# Minibinder mutations against a Streptococcus merionis PRD domain/PTS system IIA domain-containing protein

Target sequence: MRFRSSSQKNFPIYYPMLNQHFNSKEDLLVETSKKLEDEGFVTNKFSESLLERERLGSTEFPLGVAIPHGKPSFVNKTFVAVITLITKIKWYESFVDTIFLVGIAKKDMEWTREIVSNIYRFINDKEELKKLKNKKSNKEVVKILYGKN

Starting minibinder sequence: DKEISIKNLAKLAYDFIKDFSDDDDDHDDSDDDEALRIMRNVADSDADDLEEQGIDDPDWLLEIFAKYIKR

Here is the predicted structure of the unmutated complex.
């Protein structure tokens, strides 16, 4: 049984990176992937898998959101990095300021529906996204992501 | 608009299904084809076509996605 308030176990792990600045999509993907690698979430091959996916087509969504993702075989621990930007960056054809960077380990595939459904909430509802973007602390953002308002 | 929103959900679900299929060489084309076809069709359809077909229920689409994932 998993405790929602447990300091040791929340699934998926939400990794907030608030009020960031990046010069480009590629810098964001590479630098974030390196940080995740250093913390044991992904292998060193994850960053190239992110870039390979971007070359296949857009990962931009409405409301200034992007949802980049990489190959499951390079993910050790399932995560969603939630990145908010001080200044929007060009993603594909539009500009984004909120990025949900997703890595789902093969062993956790059954959780994909719930991750997709939660992210869908933020690309389908301007007010929900606004609540997320207005929070100043990682703790508050994580509460919204788990639905604890 | 509900039809536009469900297109975004289908696109997102398709992207994750595709990543799992491409990363795993153990593929079952008959079942993959059904869920992938539905997700791609919804993602690629214009809003007027989806409205005519009555396709506007995100829970329906998520259930198709969930069945694929559990396989």
């Amino acid at each position: 049984m998993r405790f929602r308030s447990s300091s040791q176990k929340n699934f998926p792990i939400y990794y907030p990176m608030l009020n960031q600045h990046f010069n480009s999509k590629e810098d964001l993907l590479v630098e974030t992937s390196k940080k995740l690698e250093d913390e044991g979430f992904v292998t060193n091959k994850f960053s190239e898998s992110l870039l390979e996916r971007e070359r296949l087509g857009s990962t931009e969504f409405p409301l200034g959101v992007a949802i980049p993702h990489g190959k499951p075989s390079f993910v050790n621990k399932t995560f969603v990095a939630v990145i908010t930007l001080i200044t929007k960056i060009k993603w594909y054809e539009s500009f984004v300021d909120t990025i949900f960077l997703v890595g789902i380990a093969k062993k956790d595939m059954e959780w994909t529906r719930e991750i997709v459904s939660n992210i869908y909430r933020f690309i389908n509802d301007k007010e929900e996204l606004k609540k997320l973007k207005n929070k100043k602390s990682n703790k508050e953002v994580v509460k919204i992501l788990y639905g604890k308002n | 608009d509900k039809e536009i929103s469900i297109k975004n959900l289908a696109k997102l679900a398709y992207d994750f299904i595709k990543d799992f299929s491409d990363d795993d060489d153990d593929h079952d084309d008959s079942d993959d084809d059904e869920a992938l076809r539905i997700m791609r069709n919804v993602a690629d359809s214009d809003a007027d076509d989806l409205e005519e077909q009555g396709i506007d229920d995100p829970d329906w689409l998520l259930e198709i996605f969930a069945k694929y994932i559990k396989r």

All structures and binding effects described here are computational predictions, not measurements.

## S5K/N8L/E63D

The first candidate combines S5K and N8L in the binder's helix 1 with E63D in helix 4, and predicted affinity stays about the same. The original S5 hydrogen-bonds to target N124. K5 instead packs against that residue and makes backbone-mediated hydrogen bonds with it and with target Y120. L8 lies against target F61 and P62, as N8 does, while D63 forms a salt bridge with target R113 where E63 has no stable contact.

The new contacts bring no net benefit, so the starting design remains the parent sequence, the best design so far and the basis for the next candidate.

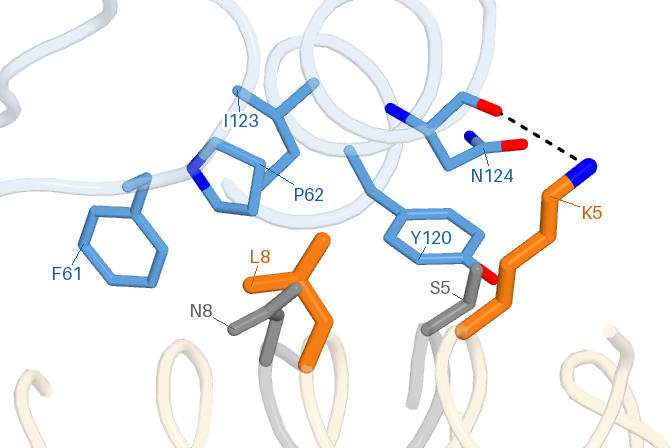
N8L and S5K near target F61, P62, Y120, I123 and N124, with old side chains in gray, new ones in orange and target residues in blue. These views use one predicted model apiece and draw its polar contacts as dashes; the discussion ignores those that don't recur across predictions.

## E63D

On its own, E63D leaves predicted binding essentially unchanged. The shorter acidic side chain again pairs with target R113. Elsewhere, binder D19 gains packing against target H69, and binder N8 loses its contact with target F61. These shifts may cancel, or the salt bridge may be worth little, since charged groups give up favorable contacts with water in order to pair. The mutation is not kept.

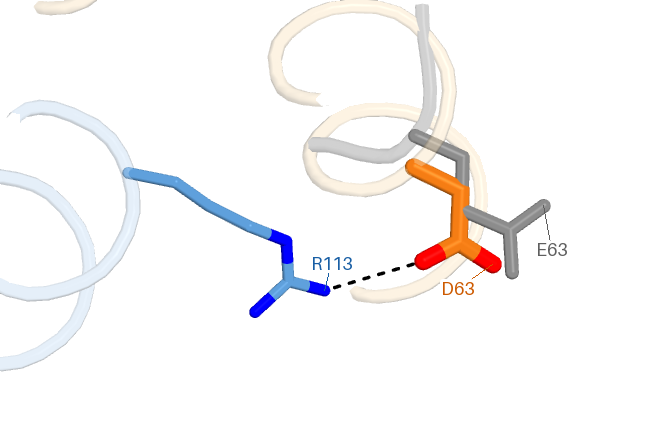
E63D beside target R113.

## S5K

The predicted effect of S5K alone is neutral. The serine's hydrogen bond to target N124 gives way to lysine packing against target Y120 and N124, and binder N8 picks up a hydrogen bond to N124. With one polar contact standing in for another, this looks like an even trade. The parent sequence stays as it is.

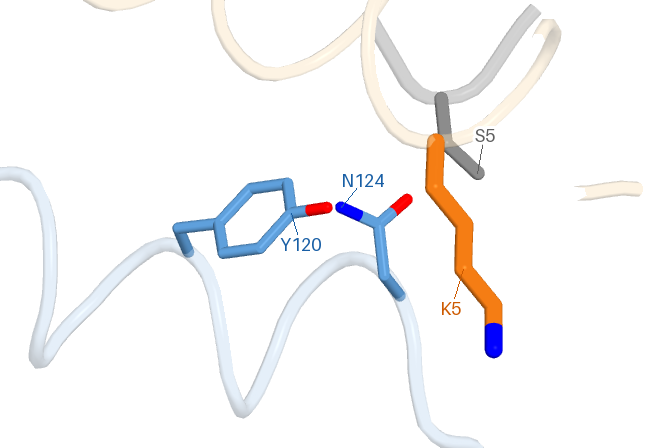
S5K with target Y120 and N124.

## L9A

With L9A in helix 1, predicted affinity falls. The parent's leucine rests against target Y120, giving the aromatic ring a nonpolar partner. Alanine's methyl group probably cannot reach far enough to do the same, although the candidate has no reliable binding pose in which to check this. L9 is retained.

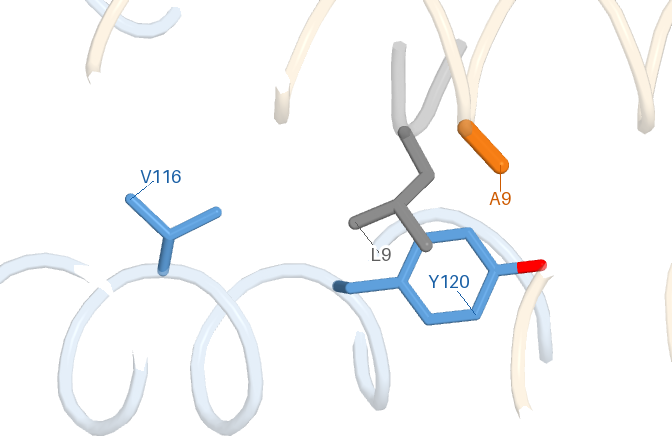
L9A near target V116 and Y120.

## D15P

Predicted binding is weaker with D15P. In the parent sequence, D15 projects from helix 1 to form a salt bridge with target R53 and pack against target H69. Proline removes the charge, and it also lacks the backbone NH that a helix needs for regular hydrogen bonding. Either could explain the result, and the modelled complex is too uncertain to separate them. The aspartate stays.

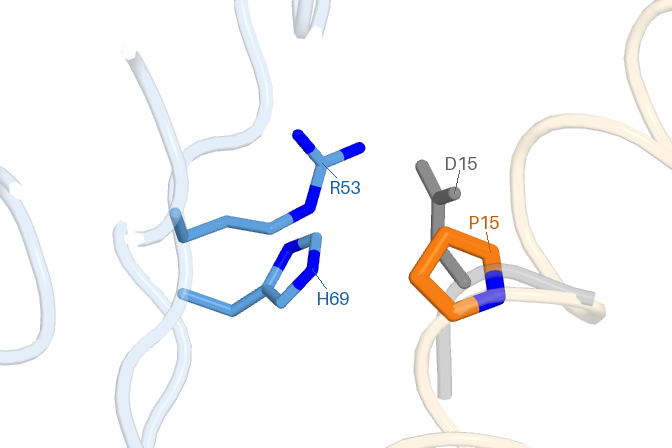
D15P beside target R53 and H69.

## N8D/D15N/I69N

This candidate pairs N8D and D15N in helix 1 with I69N in helix 4, and the modelled interaction gets weaker. No dependable pose emerges, so any explanation rests on the parent's contacts.

N8D puts a charge next to the nonpolar rings of target F61 and P62. D15N removes the charge that pairs with target R53. I69N swaps a hydrophobic side chain that packs against target E110 for a small polar one. Each is a plausible cost, but none can be singled out, and all three are discarded.

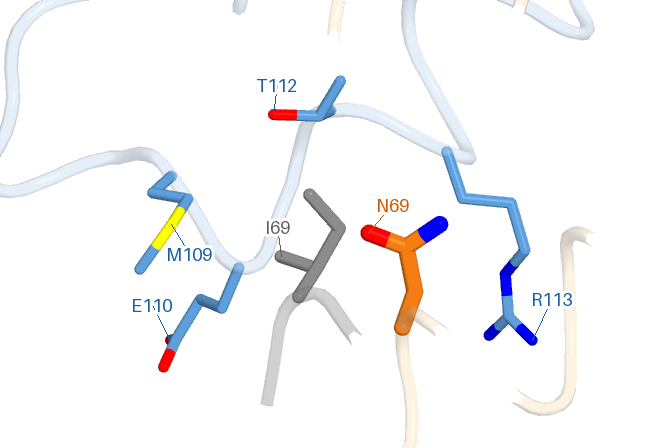
I69N near target M109, E110, T112 and R113.

## S5K/N8L/F65L

When S5K and N8L in helix 1 are combined with F65L in helix 4, predicted affinity rises. K5 replaces the serine's hydrogen bond to target N124 with packing on that residue and a backbone hydrogen bond to target Y120. L8 touches target P62 but, unlike N8, not F61. L65 covers the same target residues as the phenylalanine: T112, R113 and V116. Further along helix 1, F16 gains contact with target I67, while D19 gains a salt bridge to target R53 and packing against H69.

Leucine keeps position 65 hydrophobic with less bulk, which may let both helices settle more snugly. The earlier neutral candidates containing S5K and N8L make F65L a tempting explanation, but it is never tested alone, so the gain belongs to the combination. All three mutations enter the parent sequence.

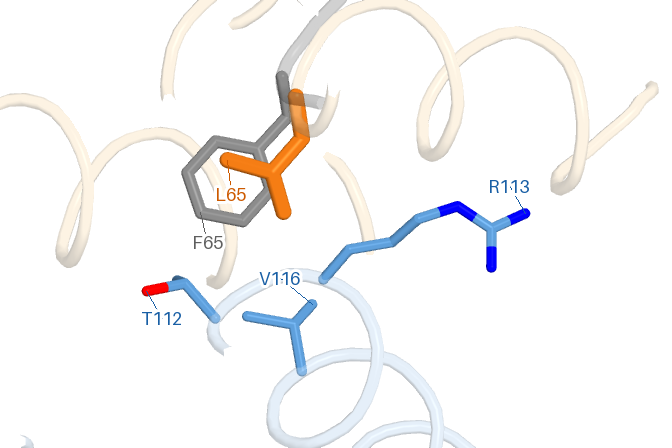
F65L with target T112, R113 and V116.

## K11E

Reversing a charge in helix 1 with K11E has a negative predicted effect. The parent's K11 packs against target F61, presumably through the nonpolar stretch of its side chain. E11 instead forms a salt bridge with target R53 and packs against H69, and the binder adopts a different pose.

Binder D15 and D19 already engage R53 in the parent sequence, so another acid may compete for the same partner and draw the helix out of a better position. A new salt bridge does not guarantee a better design. K11 is kept.

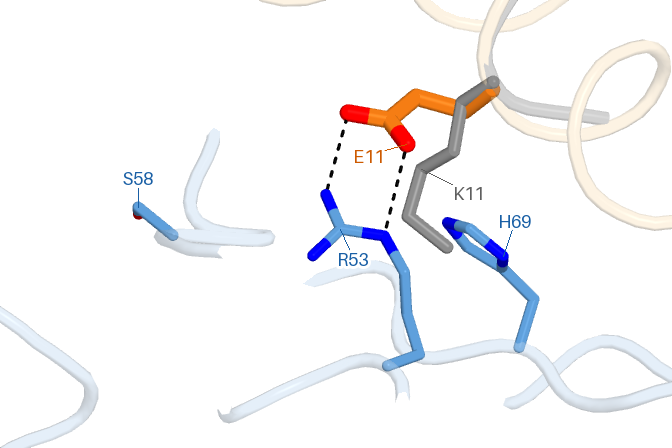
K11E with target R53, S58 and H69, the old binder superimposed on the new pose.

## K5D/L9F/L12M

The modelled interface deteriorates sharply with K5D/L9F/L12M, three mutations along one face of helix 1. In the parent sequence, K5 contacts target Y120 and N124, L9 rests on Y120, and L12 sits among the hydrophobic target residues F61, I67, V116 and I119.

The candidate cannot be placed on the target with confidence. Phenylalanine and methionine are both nonpolar, but their shapes may fit less well than leucine's, and the charge reversal at position 5 could add to the cost. Their separate contributions are unresolved, and the parent sequence is unchanged.

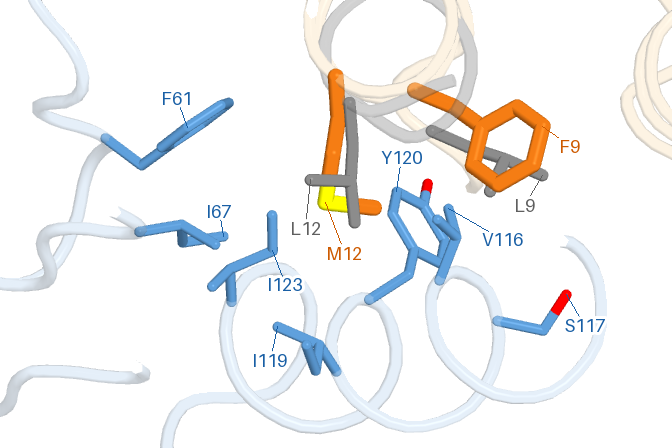
L12M and L9F near target F61, I67, V116, I119 and Y120.

## D19A

D19A, in helix 1, makes predicted binding stronger. The aspartate forms a salt bridge with target R53 and both hydrogen-bonds to and packs against target H69, whereas alanine only grazes H69 and P72. Binder F16 also loses contact with target I67 and T112.

The contacts alone do not explain the gain. Alanine favors helix formation more than aspartate does, and it avoids partly burying a charge close to binder D15, which already pairs with R53. These advantages may outweigh the lost interactions. D19A is carried forward.

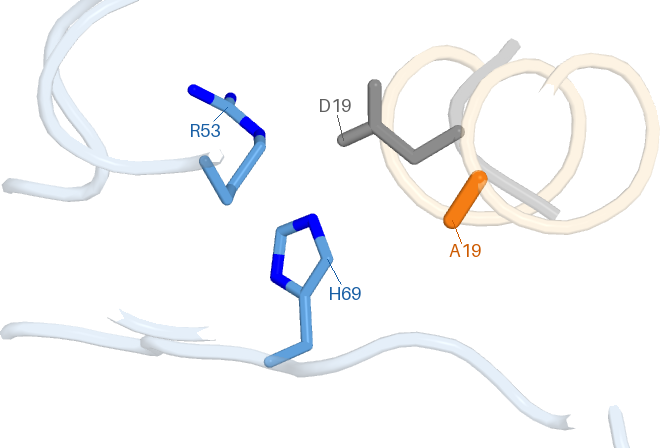
D19A beside target R53 and H69.

## L65N

Predicted affinity falls steeply with L65N in helix 4. In the current parent sequence, L65 packs against target T112 and V116. Asparagine is not far from leucine in shape, but its amide needs hydrogen-bond partners that this largely nonpolar patch is unlikely to supply. That mismatch may be why no convincing pose is found. Leucine remains.

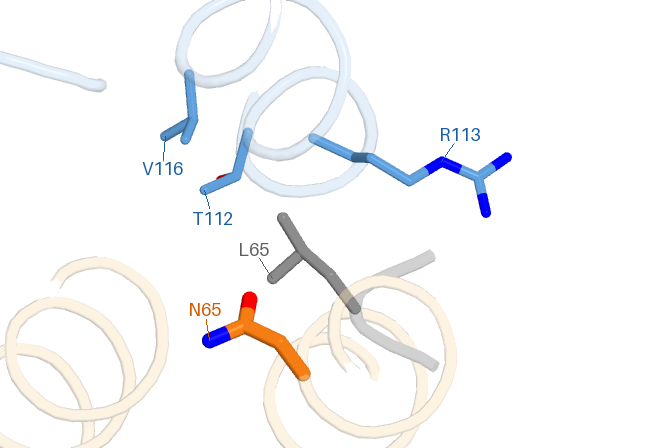
L65N near target T112, R113 and V116.

## K5Y

For K5Y, near the start of helix 1, the predicted effect is strongly negative. Lysine makes a backbone hydrogen bond to target Y120 and packs against target N124, while the tyrosine candidate has no well-defined placement. Since both a small serine and a flexible lysine are tolerated here, a bulky, rigid ring may be hard to accommodate. The mutation is dropped.

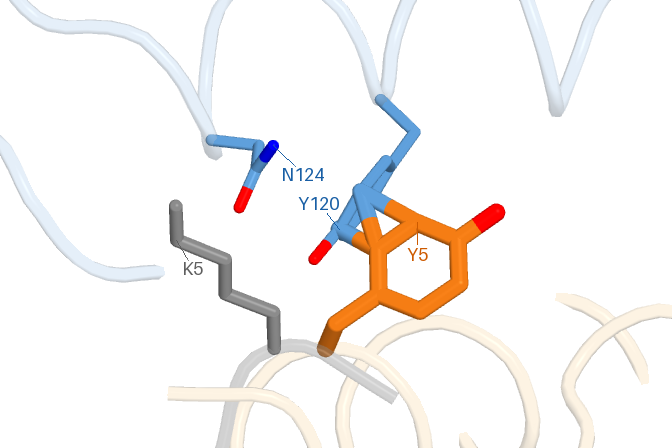
K5Y with target Y120 and N124.

## L12Y

The modelled interaction gets much weaker with L12Y. This helix 1 leucine is surrounded by target F61, I67, V116 and I119. Tyrosine would push a larger ring and a polar hydroxyl into that hydrophobic pocket, so crowding and an unsatisfied hydrogen-bonding group are likely problems, though no trustworthy pose is available to confirm them. The result is consistent with the earlier candidate containing L12M, and L12 stays.

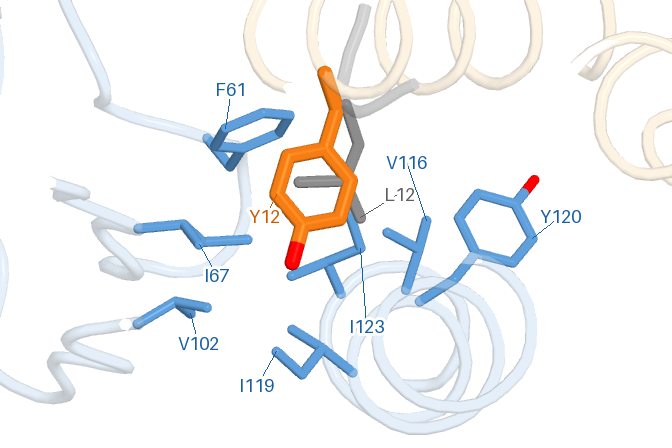
L12Y among target F61, I67, V116, I119 and neighboring residues.

## I69M

With I69M, toward the end of helix 4, the modelled interface improves. In the parent sequence, isoleucine contacts target M109, E110 and T112. Methionine keeps M109 and T112 and lets go of the charged E110. Around it, binder Y68 gains packing against target M109, and binder F16 recovers target I67 and T112, while binder F20 loses T112.

Methionine is unbranched, flexible and well suited to a helix, so it may follow this surface more closely and allow nearby aromatic side chains to repack. I69M joins the parent sequence.

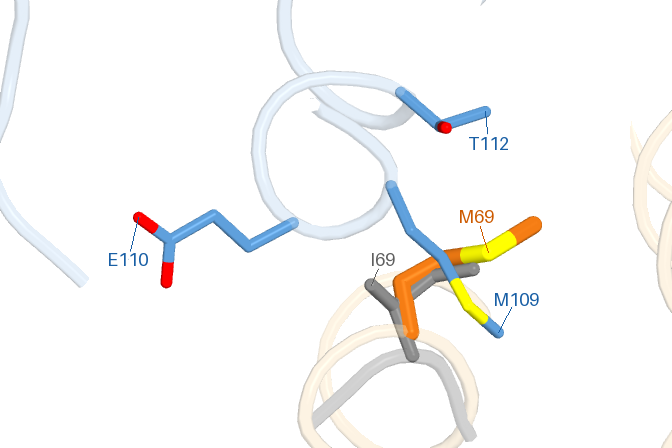
I69M with target M109, E110 and T112.

## K5D

Introduced alone, K5D lowers predicted affinity. Aspartate preserves the backbone hydrogen bond to target Y120 and adds one to target N124, but it loses lysine's packing against N124. Lost packing is unlikely to be the whole story, because the original serine performs about as well as lysine. The negative charge may be unwelcome here, although the contacts do not show why. K5 is retained.

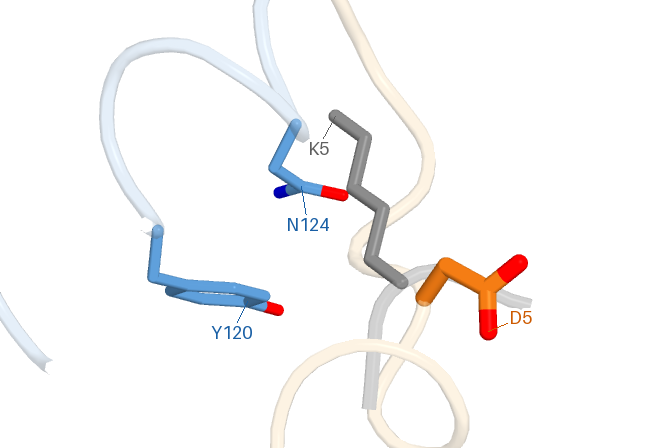
K5D beside target Y120 and N124.

## L65A

Shortening the side chain with L65A makes predicted binding much weaker. Leucine packs against target T112, R113 and V116, whereas alanine holds no lasting contact with the target. The losses extend to both helices: binder F20 comes away from target P72 and I104, and binder L62 from target S117.

Together with L65N, this suggests that position 65 needs both nonpolar character and enough volume, and that filling it helps hold other parts of the interface in place. The parent sequence keeps L65.

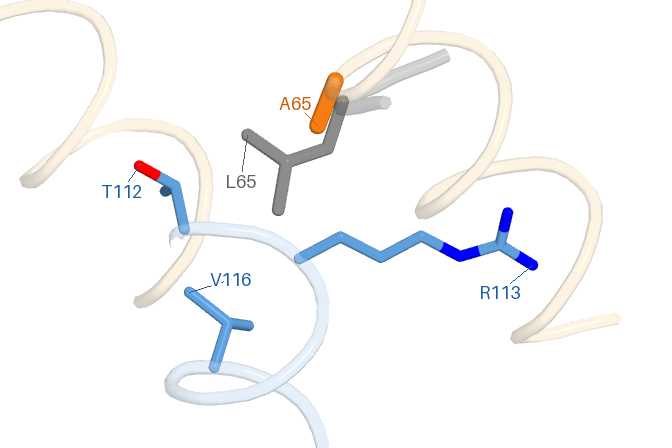
L65A near target T112, R113 and V116.

## L62K

L62K, in helix 4, causes a large fall in predicted affinity. The leucine lies against target R113 and S117. Lysine would put a positive charge beside the arginine, so repulsion and the loss of compact nonpolar packing are reasonable explanations, though the candidate's pose is too uncertain to verify either. It is not carried forward.

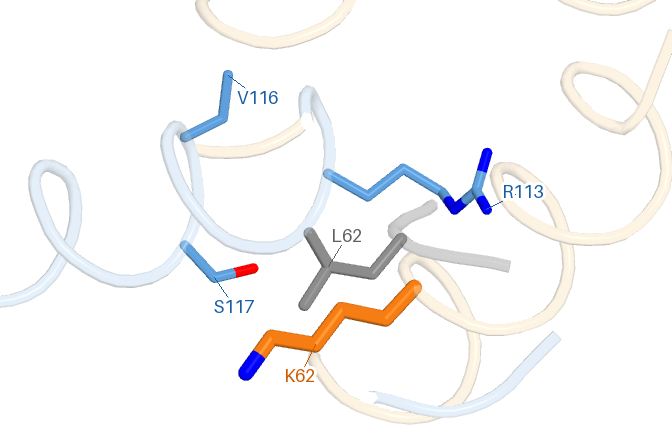
L62K near target R113, V116 and S117.

## The final design

The best design carries S5K/N8L/D19A/F65L/I69M. Its predicted binding is much stronger than that of the starting design, and its interface is modelled with confidence.

Final sequence: DKEIKIKLLAKLAYDFIKAFSDDDDDHDDSDDDEALRIMRNVADSDADDLEEQGIDDPDWLLEILAKYMKR

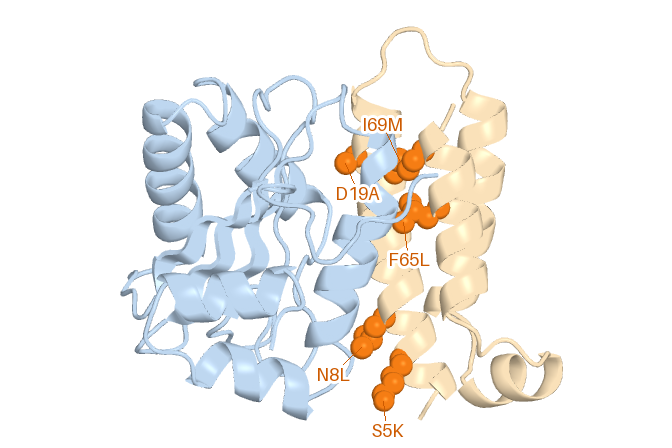
The whole final complex, with the target in pale blue, the binder in pale orange and the side chains that differ from the start as orange spheres.

## What this target wants from a binder

The predictions favor a closely fitted hydrophobic face built from helices 1 and 4. In helix 1, they favor leucine at position 9 against target Y120 and at position 12 in the pocket of target F61, I67, V116 and I119. Binder F16 and F20 extend this face toward target V102, I104 and P72, though neither is tested by mutation. In helix 4, the preferred side chains are leucine at 62 beside target R113 and S117, leucine at 65 over T112, R113 and V116, and methionine at 69 against M109 and T112.

Around that core, the predictions favor D15 paired with target R53, K11 against target F61, a small neutral alanine at 19, and lysine or serine at 5. Binder D23, also untested, contacts target S73 and K106, while either glutamate or aspartate appears acceptable at 63.

The changes to avoid are shrinking positions 9 or 65, making 65 polar, putting tyrosine at 5 or 12, placing a positive charge at 62 or an acid at 5 or 11, and introducing proline at 15. Overall, the predictions reward well-fitted nonpolar packing more consistently than extra salt bridges or hydrogen bonds.